Changing a minibinder against a PX domain-containing protein

The target is a PX domain-containing protein from Clupeocephala, possibly just one domain of it.

Target sequence: MQEFTGVWVRDPRIQKEDFWHAYMDYEICIHTNSLAFTKKSSCVRRRYSEFVWLRKKLQENAMLITHLPRLPPKNPFFSLNNAREIGARMEGLRKFLEEVVHSPVLLSDSCLHLFLQSQLSVKKIEACAEGRSRYTVSEAIHSFASGNKRFESQSEESMEEEDDMHCESE

Starting binder: MRTLAEELEELVRAGEVLIARFGRGGRPPFADKAFVAFHLRALAAEMRRLEPEADPELARKVRAVLRELERLIRRYER

Predicted complex (target, then binder):
């Protein structure tokens, strides 16, 4: 019997927060046959500050663990156009995740699984993990609208009206 | 490149940590009880699968941890 969990950090992209602010996010992919994961294959996008949040949550939740892996450093001079800095950060993020997903203790953390396999913002991850959302951790990971969390976070009424108009034009 | 014994010893250590975290003397974070039970069951299942291949000393450790995990699983399923 061979247990396997693969983690990839790839496809860096620049995203705009507003007219003057941009950030980079990365595609985080998981492929596994491990019993610790209810979803065996997934890809989600996460930015560096969300990794910082995750490490903090893992540290807070891991009362008895002294061996959390390090993140690549915050760099006040980090350039969104520097391929070497981007590559180094991505490898550091991959190494961080690699250590985390192979820790049986850390794999019991709901925030970890929601970070890796759901489209939820970190605030929604906290709400779900703390029992303050209308859905369970498993439901968030296995979303009925697969891969469409931005649809769920938008006004449902507005989107339904637009769909009706498009259907009529056919 | 891990041997089966090394893998099983890591699972035993993980079980001991989770027992301390979610047991009577622990300070568990709030968590979806079903999610906790799911992960405890996954760990227990993997330990049970590997136990027959363990030497007697390791098998005794595994059985001790499994007994505690089963008690925790029942607690979190209620």
């Amino acid at each position: 019997m061979q247990e396997f969990t693969g983690v990839w950090v790839r496809d860096p992209r620049i995203q705009k927060e507003d007219f003057w602010h941009a950030y980079m996010d990365y595609e985080i992919c998981i492929h596994t046959n491990s019993l610790a994961f209810t979803k065996k294959s997934s890809c989600v996008r996460r930015r560096y500050s969300e990794f910082v949040w995750l490490r903090k949550k893992l540290q807070e939740n891991a009362m008895l663990i002294t061996h959390l892996p390090r993140l690549p450093p915050k760099n006040p001079f980090f350039s969104l156009n520097n391929a070497r800095e981007i590559g180094a950060r991505m490898e550091g993020l991959r190494k961080f995740l690699e250590e985390v997903v192979h820790s049986p203790v850390l794999l019991s953390d709901s925030c970890l699984h929601l970070f890796l396999q759901s489209q939820l913002s970190v605030k929604k991850i906290e709400a779900c993990a703390e029992g303050r959302s209308r859905y369970t951790v498993s439901e968030a990971i296995h979303s009925f609208a697969s891969g469409n969390k931005r649809f769920e976070s938008q006004s449902e009424e507005s989107m339904e009206e637009e769909d009706d108009m498009h259907c009529e034009s056919e | 490149m891990r041997t089966l014994a090394e893998e099983l010893e890591e699972l035993v250590r993980a079980g001991e940590v989770l027992i301390a975290r979610f047991g009577r003397g622990g300070r568990p974070p709030f968590a979806d009880k079903a999610f906790v039970a799911f992960h405890l069951r996954a760990l227990a299942a993997e330990m049970r699968r590997l136990e027959p291949e363990a030497d007697p000393e390791l098998a005794r450790k595994v059985r001790a941890v499994l007994r505690e995990l089963e008690r925790l699983i029942r607690r979190y399923e209620r």

Every structure and effect on binding here is a computed estimate, and none has been measured.

Round 1. D32→S changes a binder loop residue that only grazes target T136 and V137. Our calculations indicate that it strongly disfavors complex formation, so the starting design remains the running best. The variant cannot be placed reliably. Serine is shorter and uncharged, so reach or charge may matter here.

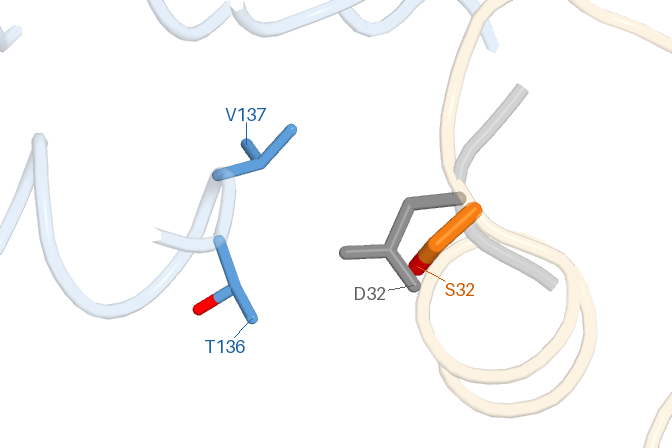
D32→S overlaid on the earlier pose near target T136 and V137, with the old side chain gray, the new one orange and target residues blue. Here and below, any dashes link polar atoms that lie close in one sampled model; the text goes by what most predictions agree on, which may be fewer bonds.

Round 2. E10→Q changes a residue in the binder's first helix that rests against target P104. Under this change, the interface is predicted to become neither stronger nor weaker, and E10 stays. Glutamine has no lasting contact with the target, which suggests that the original one contributes little.

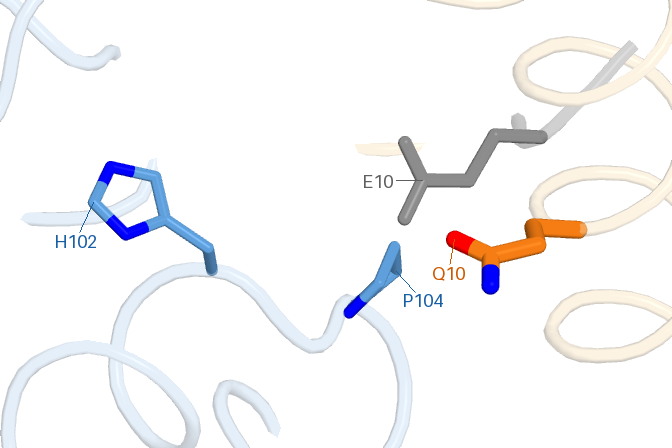
E10→Q with target H102 and P104.

Round 3. Next is L11→M/F30→W/F35→Y. Binder L11, in the first helix, brushes target P104, loop residue F30 lies against target E130 and G131, and F35, in the second helix, sits among target D109, S110, H113 and V137. By the model's reckoning, this variant is a weaker binder than the running best, and it is dropped. Its placement is uncertain. The larger, more polar rings may fit poorly, but no single change can be blamed.

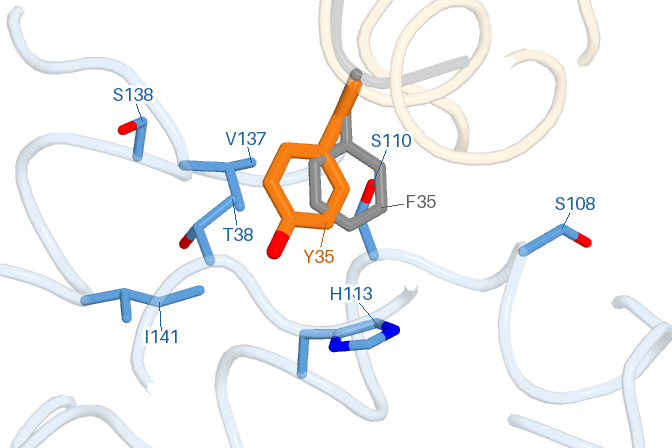
F35→Y with target T38, S108, S110, H113, V137, S138 and I141.

Round 4. R21→Y replaces a first-helix arginine that hydrogen bonds to target S108. For this variant, the modelled interface binds worse, so R21 stays. No dependable pose emerges. A rigid ring probably cannot reproduce the reach of a flexible hydrogen bond donor.

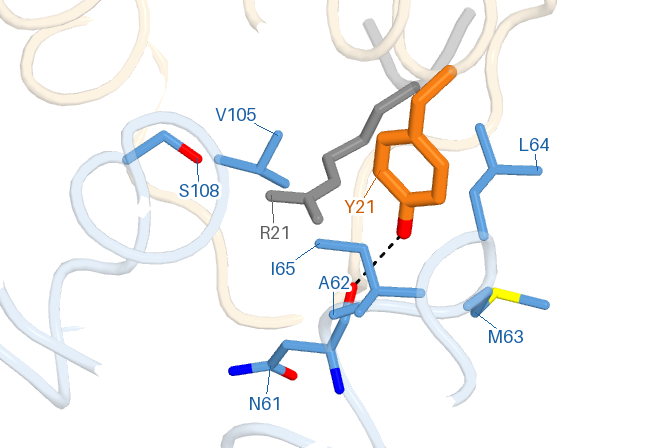
R21→Y with target N61, A62, M63, L64, I65, V105 and S108.

Round 5. E7→F changes a first-helix residue with no regular partner on the target. The prediction is a probable impairment, and the change is discarded. The model settles on no clear binding mode, so contacts cannot explain the result, though an exposed hydrophobic ring may simply have nothing to bury against.

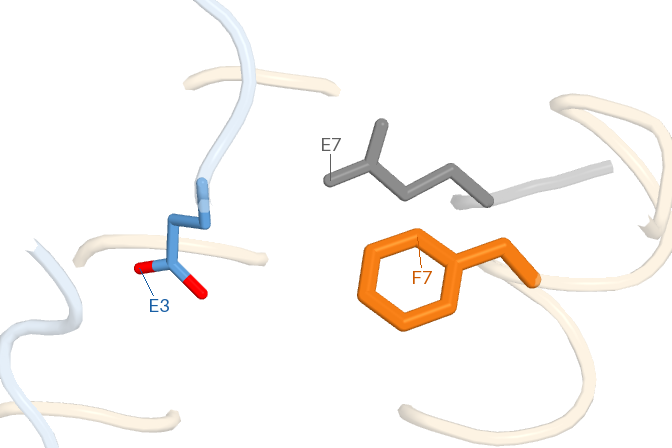
E7→F with target E3.

Round 6. A20→V/R21→W/R27→F alters the first helix and loop. Binder A20 has no consistent contact, R21 hydrogen bonds to target S108, and R27 grazes target E60. Our calculations indicate that the set strongly disfavors complex formation, and none of it is kept. The pose is unresolved. Losing R21 could contribute, as in round 4, but the changes cannot be separated.

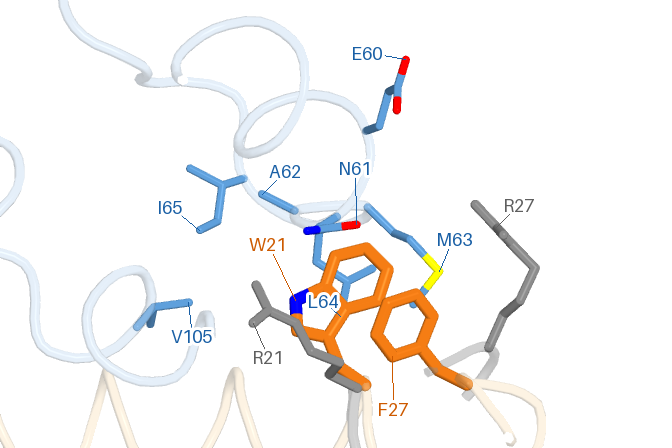
R21→W and R27→F overlaid on the earlier pose, with target E60 through I65 and V105.

Round 7. D32→E returns to the loop aspartate at the edge of target T136 and V137. Under this change, the interface is expected to become stronger, and the variant becomes the running best. E32 lies against both residues and hydrogen bonds to the backbone of V137, while binder F35 gains contact with target S108. The extra methylene likely brings the carboxylate within reach of that backbone, which serine could not manage.

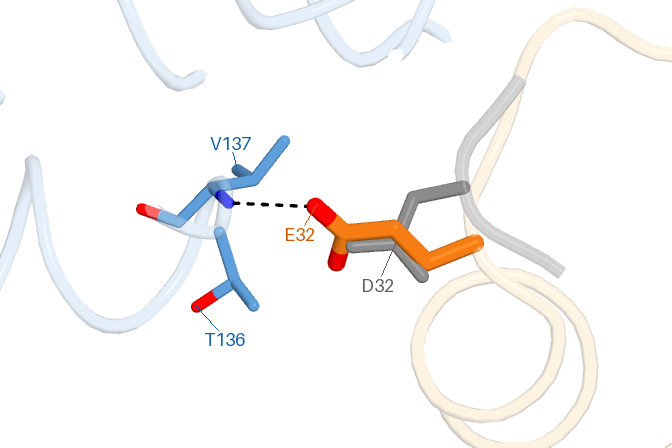
D32→E with target T136 and V137.

Round 8. L4→R changes a residue near the start of the first helix, clear of the target. By the model's reckoning, the variant is about as good a binder as the running best, and L4 is retained. Arginine finds no partner either, and binder L18 loses contact with target S108. Position 4 probably lies outside the interface.

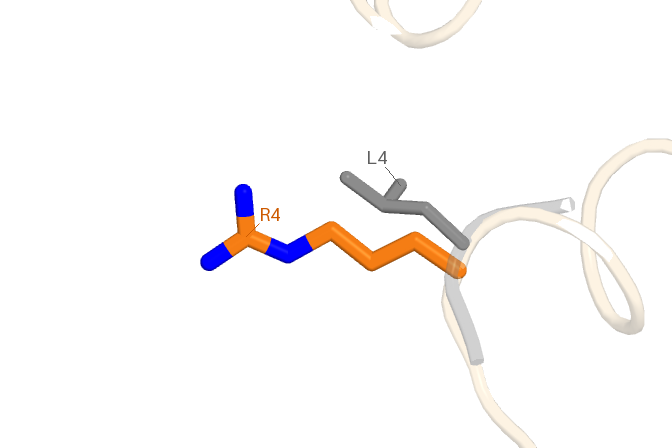
L4→R, with no target residue close enough to draw.

Round 9. E46→Q neutralizes a second-helix glutamate close to the like charge of target E3. For this variant, the interface is predicted to bind worse, so it is set aside. Q46 does settle against target E3, but binder E32 loses its packing against target V137. That distant loss may outweigh any relief of repulsion, though the link is unclear.

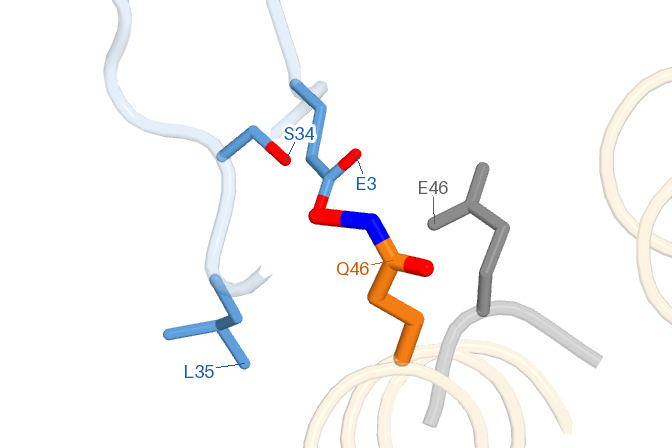
E46→Q with target E3, S34 and L35.

Round 10. A31→G removes a loop methyl group that makes no sustained target contact. The model points to a probable large impairment, and A31 stays. Glycine makes no contact either. Binder R21 gains packing against target N61, but binder F30 loses target E130, F35 loses target S108, and E32 loses its hydrogen bond to target V137. Glycine's flexibility likely unsettles the loop that positions its neighbors.

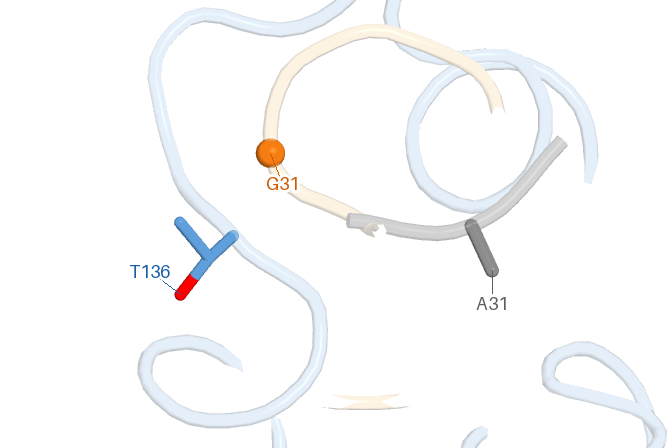
A31→G near target T136, with the old binder overlaid on the new pose.

Round 11. R21→Y/E32→K/E46→Q touches both helices and the loop. In the running best, R21 hydrogen bonds to the backbone of target N61, E32 engages target T136 and V137, and E46 is near target E3. Our calculations indicate that the combination strongly disfavors complex formation, and it is dropped. No trustworthy pose results. Lysine cannot accept a backbone hydrogen bond as glutamate can, but the other two changes were each unfavorable alone too.

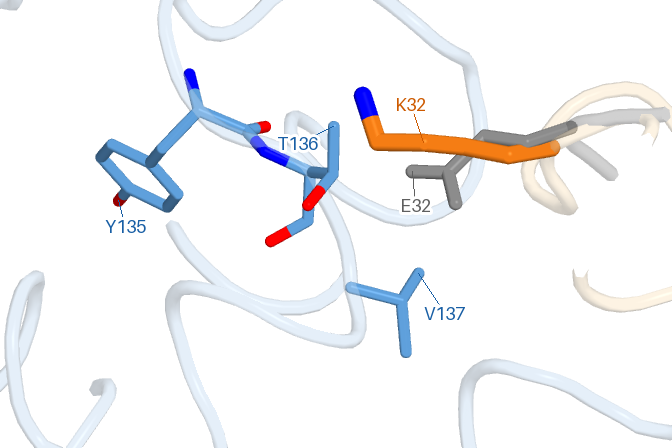
E32→K overlaid on the earlier pose, with target Y135, T136 and V137.

Round 12. F35→T replaces the second-helix ring nestled among target S108, D109, S110, H113 and V137. Under this change, the modelled interface becomes much weaker, so F35 stays. The binder no longer has a well-defined position. Threonine is probably too small and polar to fill this site, and it is also a poorer helix former.

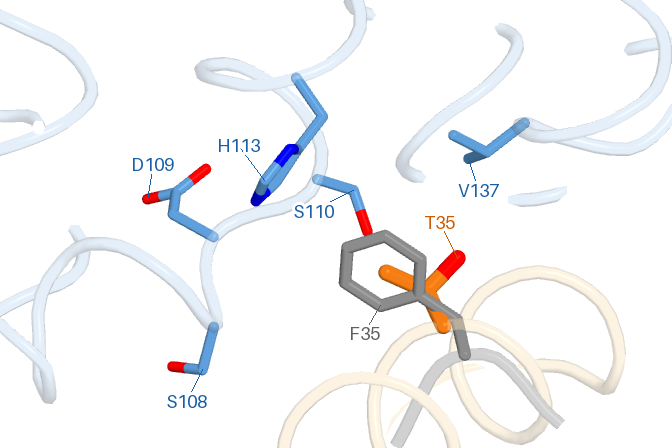
F35→T with target S108, D109, S110, H113 and V137.

Round 13. Next comes E7→R/E46→Q/M47→I. Binder E7, in the first helix, and M47, in the second, have no stable target contacts, while E46 is near target E3. By the model's reckoning, this variant is a stronger binder than the running best, and all three changes carry forward. R7 forms a salt bridge with target E3, Q46 hydrogen bonds to it and also contacts target L35, and I47 stays out of contact. Binder E32 adds a backbone hydrogen bond with target A129, while binder F38 and A42 give up some packing. Complementing E3 is a plausible reason, but E46→Q alone was unfavorable, and neither other change was tested alone.

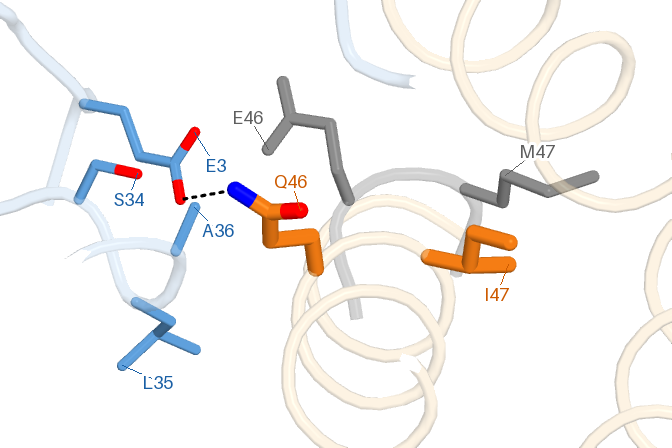
E46→Q and M47→I with target E3, S34, L35 and A36.

Round 14. H39→F replaces a second-helix histidine that contacts target A36, L107, S108 and H113, hydrogen bonding to H113 and the L107 backbone. For this variant, the interface is computed to bind better, making it the running best. F39 gives up the hydrogen bonds and H113 but keeps the other packing. Binder E32, F38 and A42 gain contact with target G131, F37 and A36, respectively. Burying a nonpolar ring here seems to be worth more than those hydrogen bonds.

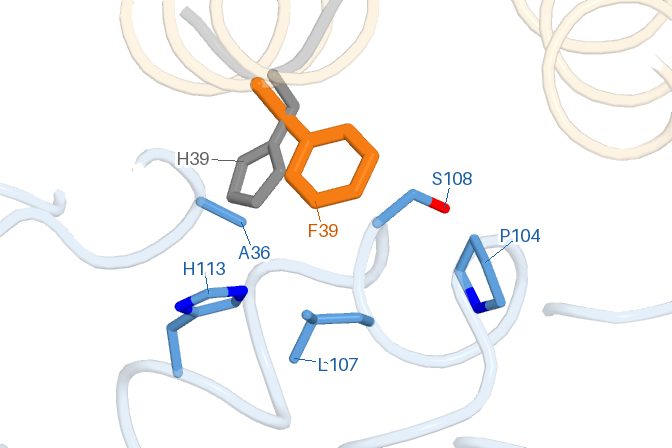
H39→F with target A36, P104, L107, S108 and H113.

Round 15. F22→W enlarges a first-helix ring that does not regularly reach the target. The prediction is a probable wash, and F22 stays. W22 reaches target S108, and binder R49 takes over from R7 in pairing with target E3, but binder E32 loses target A129 and G131. The gains and losses may roughly cancel.

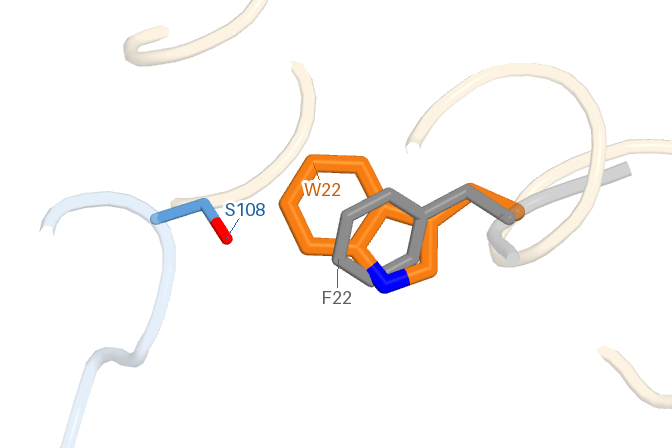
F22→W with target S108.

Round 16. In E10→R/F30→Y/A42→E, first-helix E10 starts against target P104, loop residue F30 against target E130, and second-helix A42 against target L35 and A36. Our calculations indicate that the set strongly disfavors complex formation, and it is discarded. R10 hydrogen bonds to the backbone of target H102, and Y30 shifts to target N61, D109 and S110. E42 keeps alanine's neighbors, while binder R7 loses its salt bridge and E32 and F38 lose some packing. A charge against a nonpolar patch could be costly, as could the shifted ring, but neither is isolated.

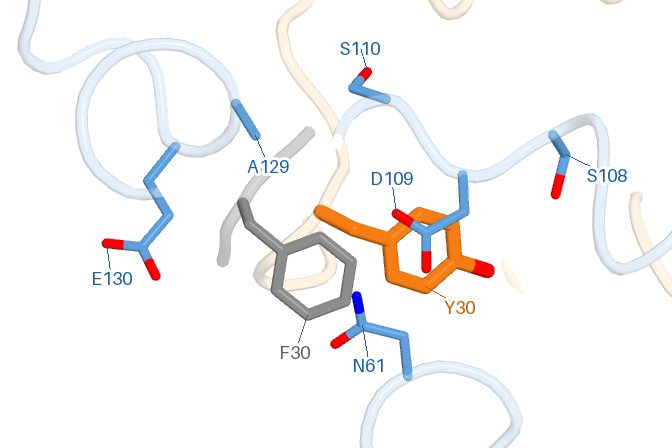
F30→Y with target N61, S108, D109, S110, A129 and E130.

Round 17. E10→R/A31→P/F35→R changes the first-helix contact with target P104, a loop residue sharing a backbone hydrogen bond with target A129, and the second-helix ring among target S108, S110, H113 and V137. Under these changes, the interface is predicted to become much weaker, and none is kept. The model cannot place the variant with any certainty. Losing F35 is a suspect given round 12, though proline may also distort the loop.

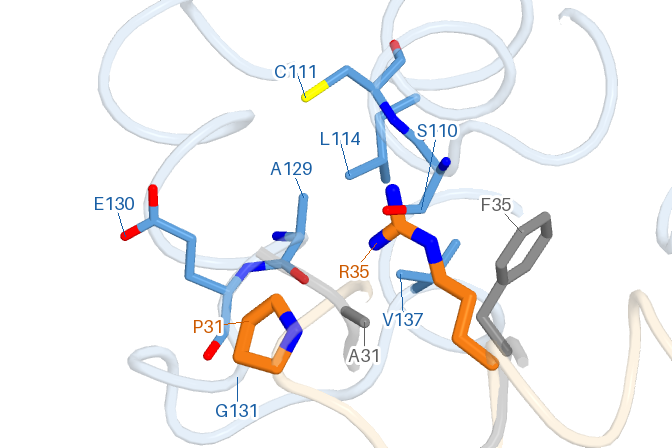
F35→R and A31→P overlaid on the earlier pose, with target S110, C111, L114, A129, E130, G131 and V137.

Round 18. F39→R replaces the second-helix ring lying against target A36, L107 and S108. By the model's reckoning, this variant is a far weaker binder than the running best, so F39 stays. Arginine keeps only S108. Binder E32 loses its hydrogen bond to target V137, and binder F35 and F38 lose some packing. A charged side chain likely suits this largely nonpolar site much less than either ring does.

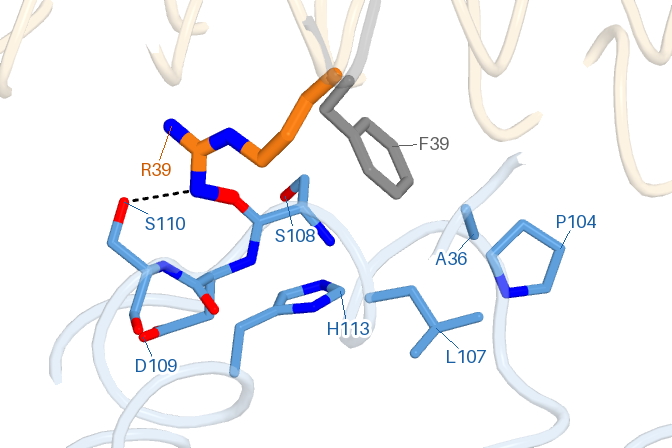
F39→R with target A36, P104, L107, S108, D109, S110 and H113.

The best design overall comes from round 14 and carries E7→R/D32→E/H39→F/E46→Q/M47→I. It is predicted to bind far better than the start, with a confidently modelled interface.

Final binder: MRTLAERLEELVRAGEVLIARFGRGGRPPFAEKAFVAFFLRALAAQIRRLEPEADPELARKVRAVLRELERLIRRYER

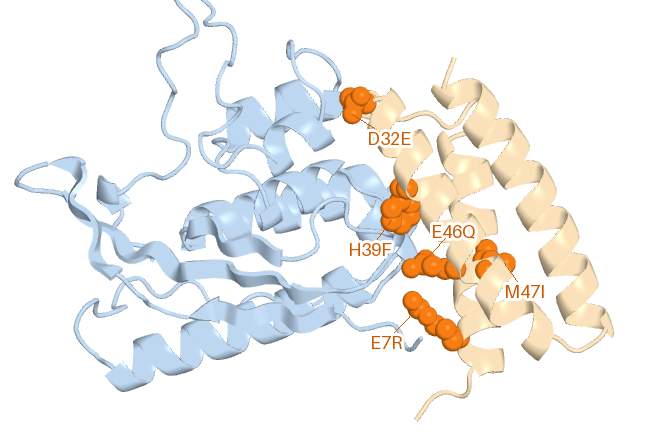
The final complex, with the target pale blue, the binder pale orange and side chains that differ from the start as orange spheres.

For this target, the predictions favor phenylalanines at binder positions 35 and 39, the first against target S110, H113 and V137 and the second against target A36, L107 and S108. In the binder's loop, they favor a glutamate at 32 that reaches the backbone of target V137, with alanine at 31 apparently steadying it. The first helix covers target P104, V105 and S108, largely through nonpolar side chains, and does better with arginine than tyrosine at 21. Near target E3, binder R7 and Q46 are favored as a package with I47. Binder positions 4, 10 and 22 tolerate the single changes tried.

The predictions argue against serine at binder position 32, glycine at 31, threonine at 35, arginine at 39 and phenylalanine at 7. Neutralizing binder E46 on its own is also disfavored, even though it removes a like-charge pair.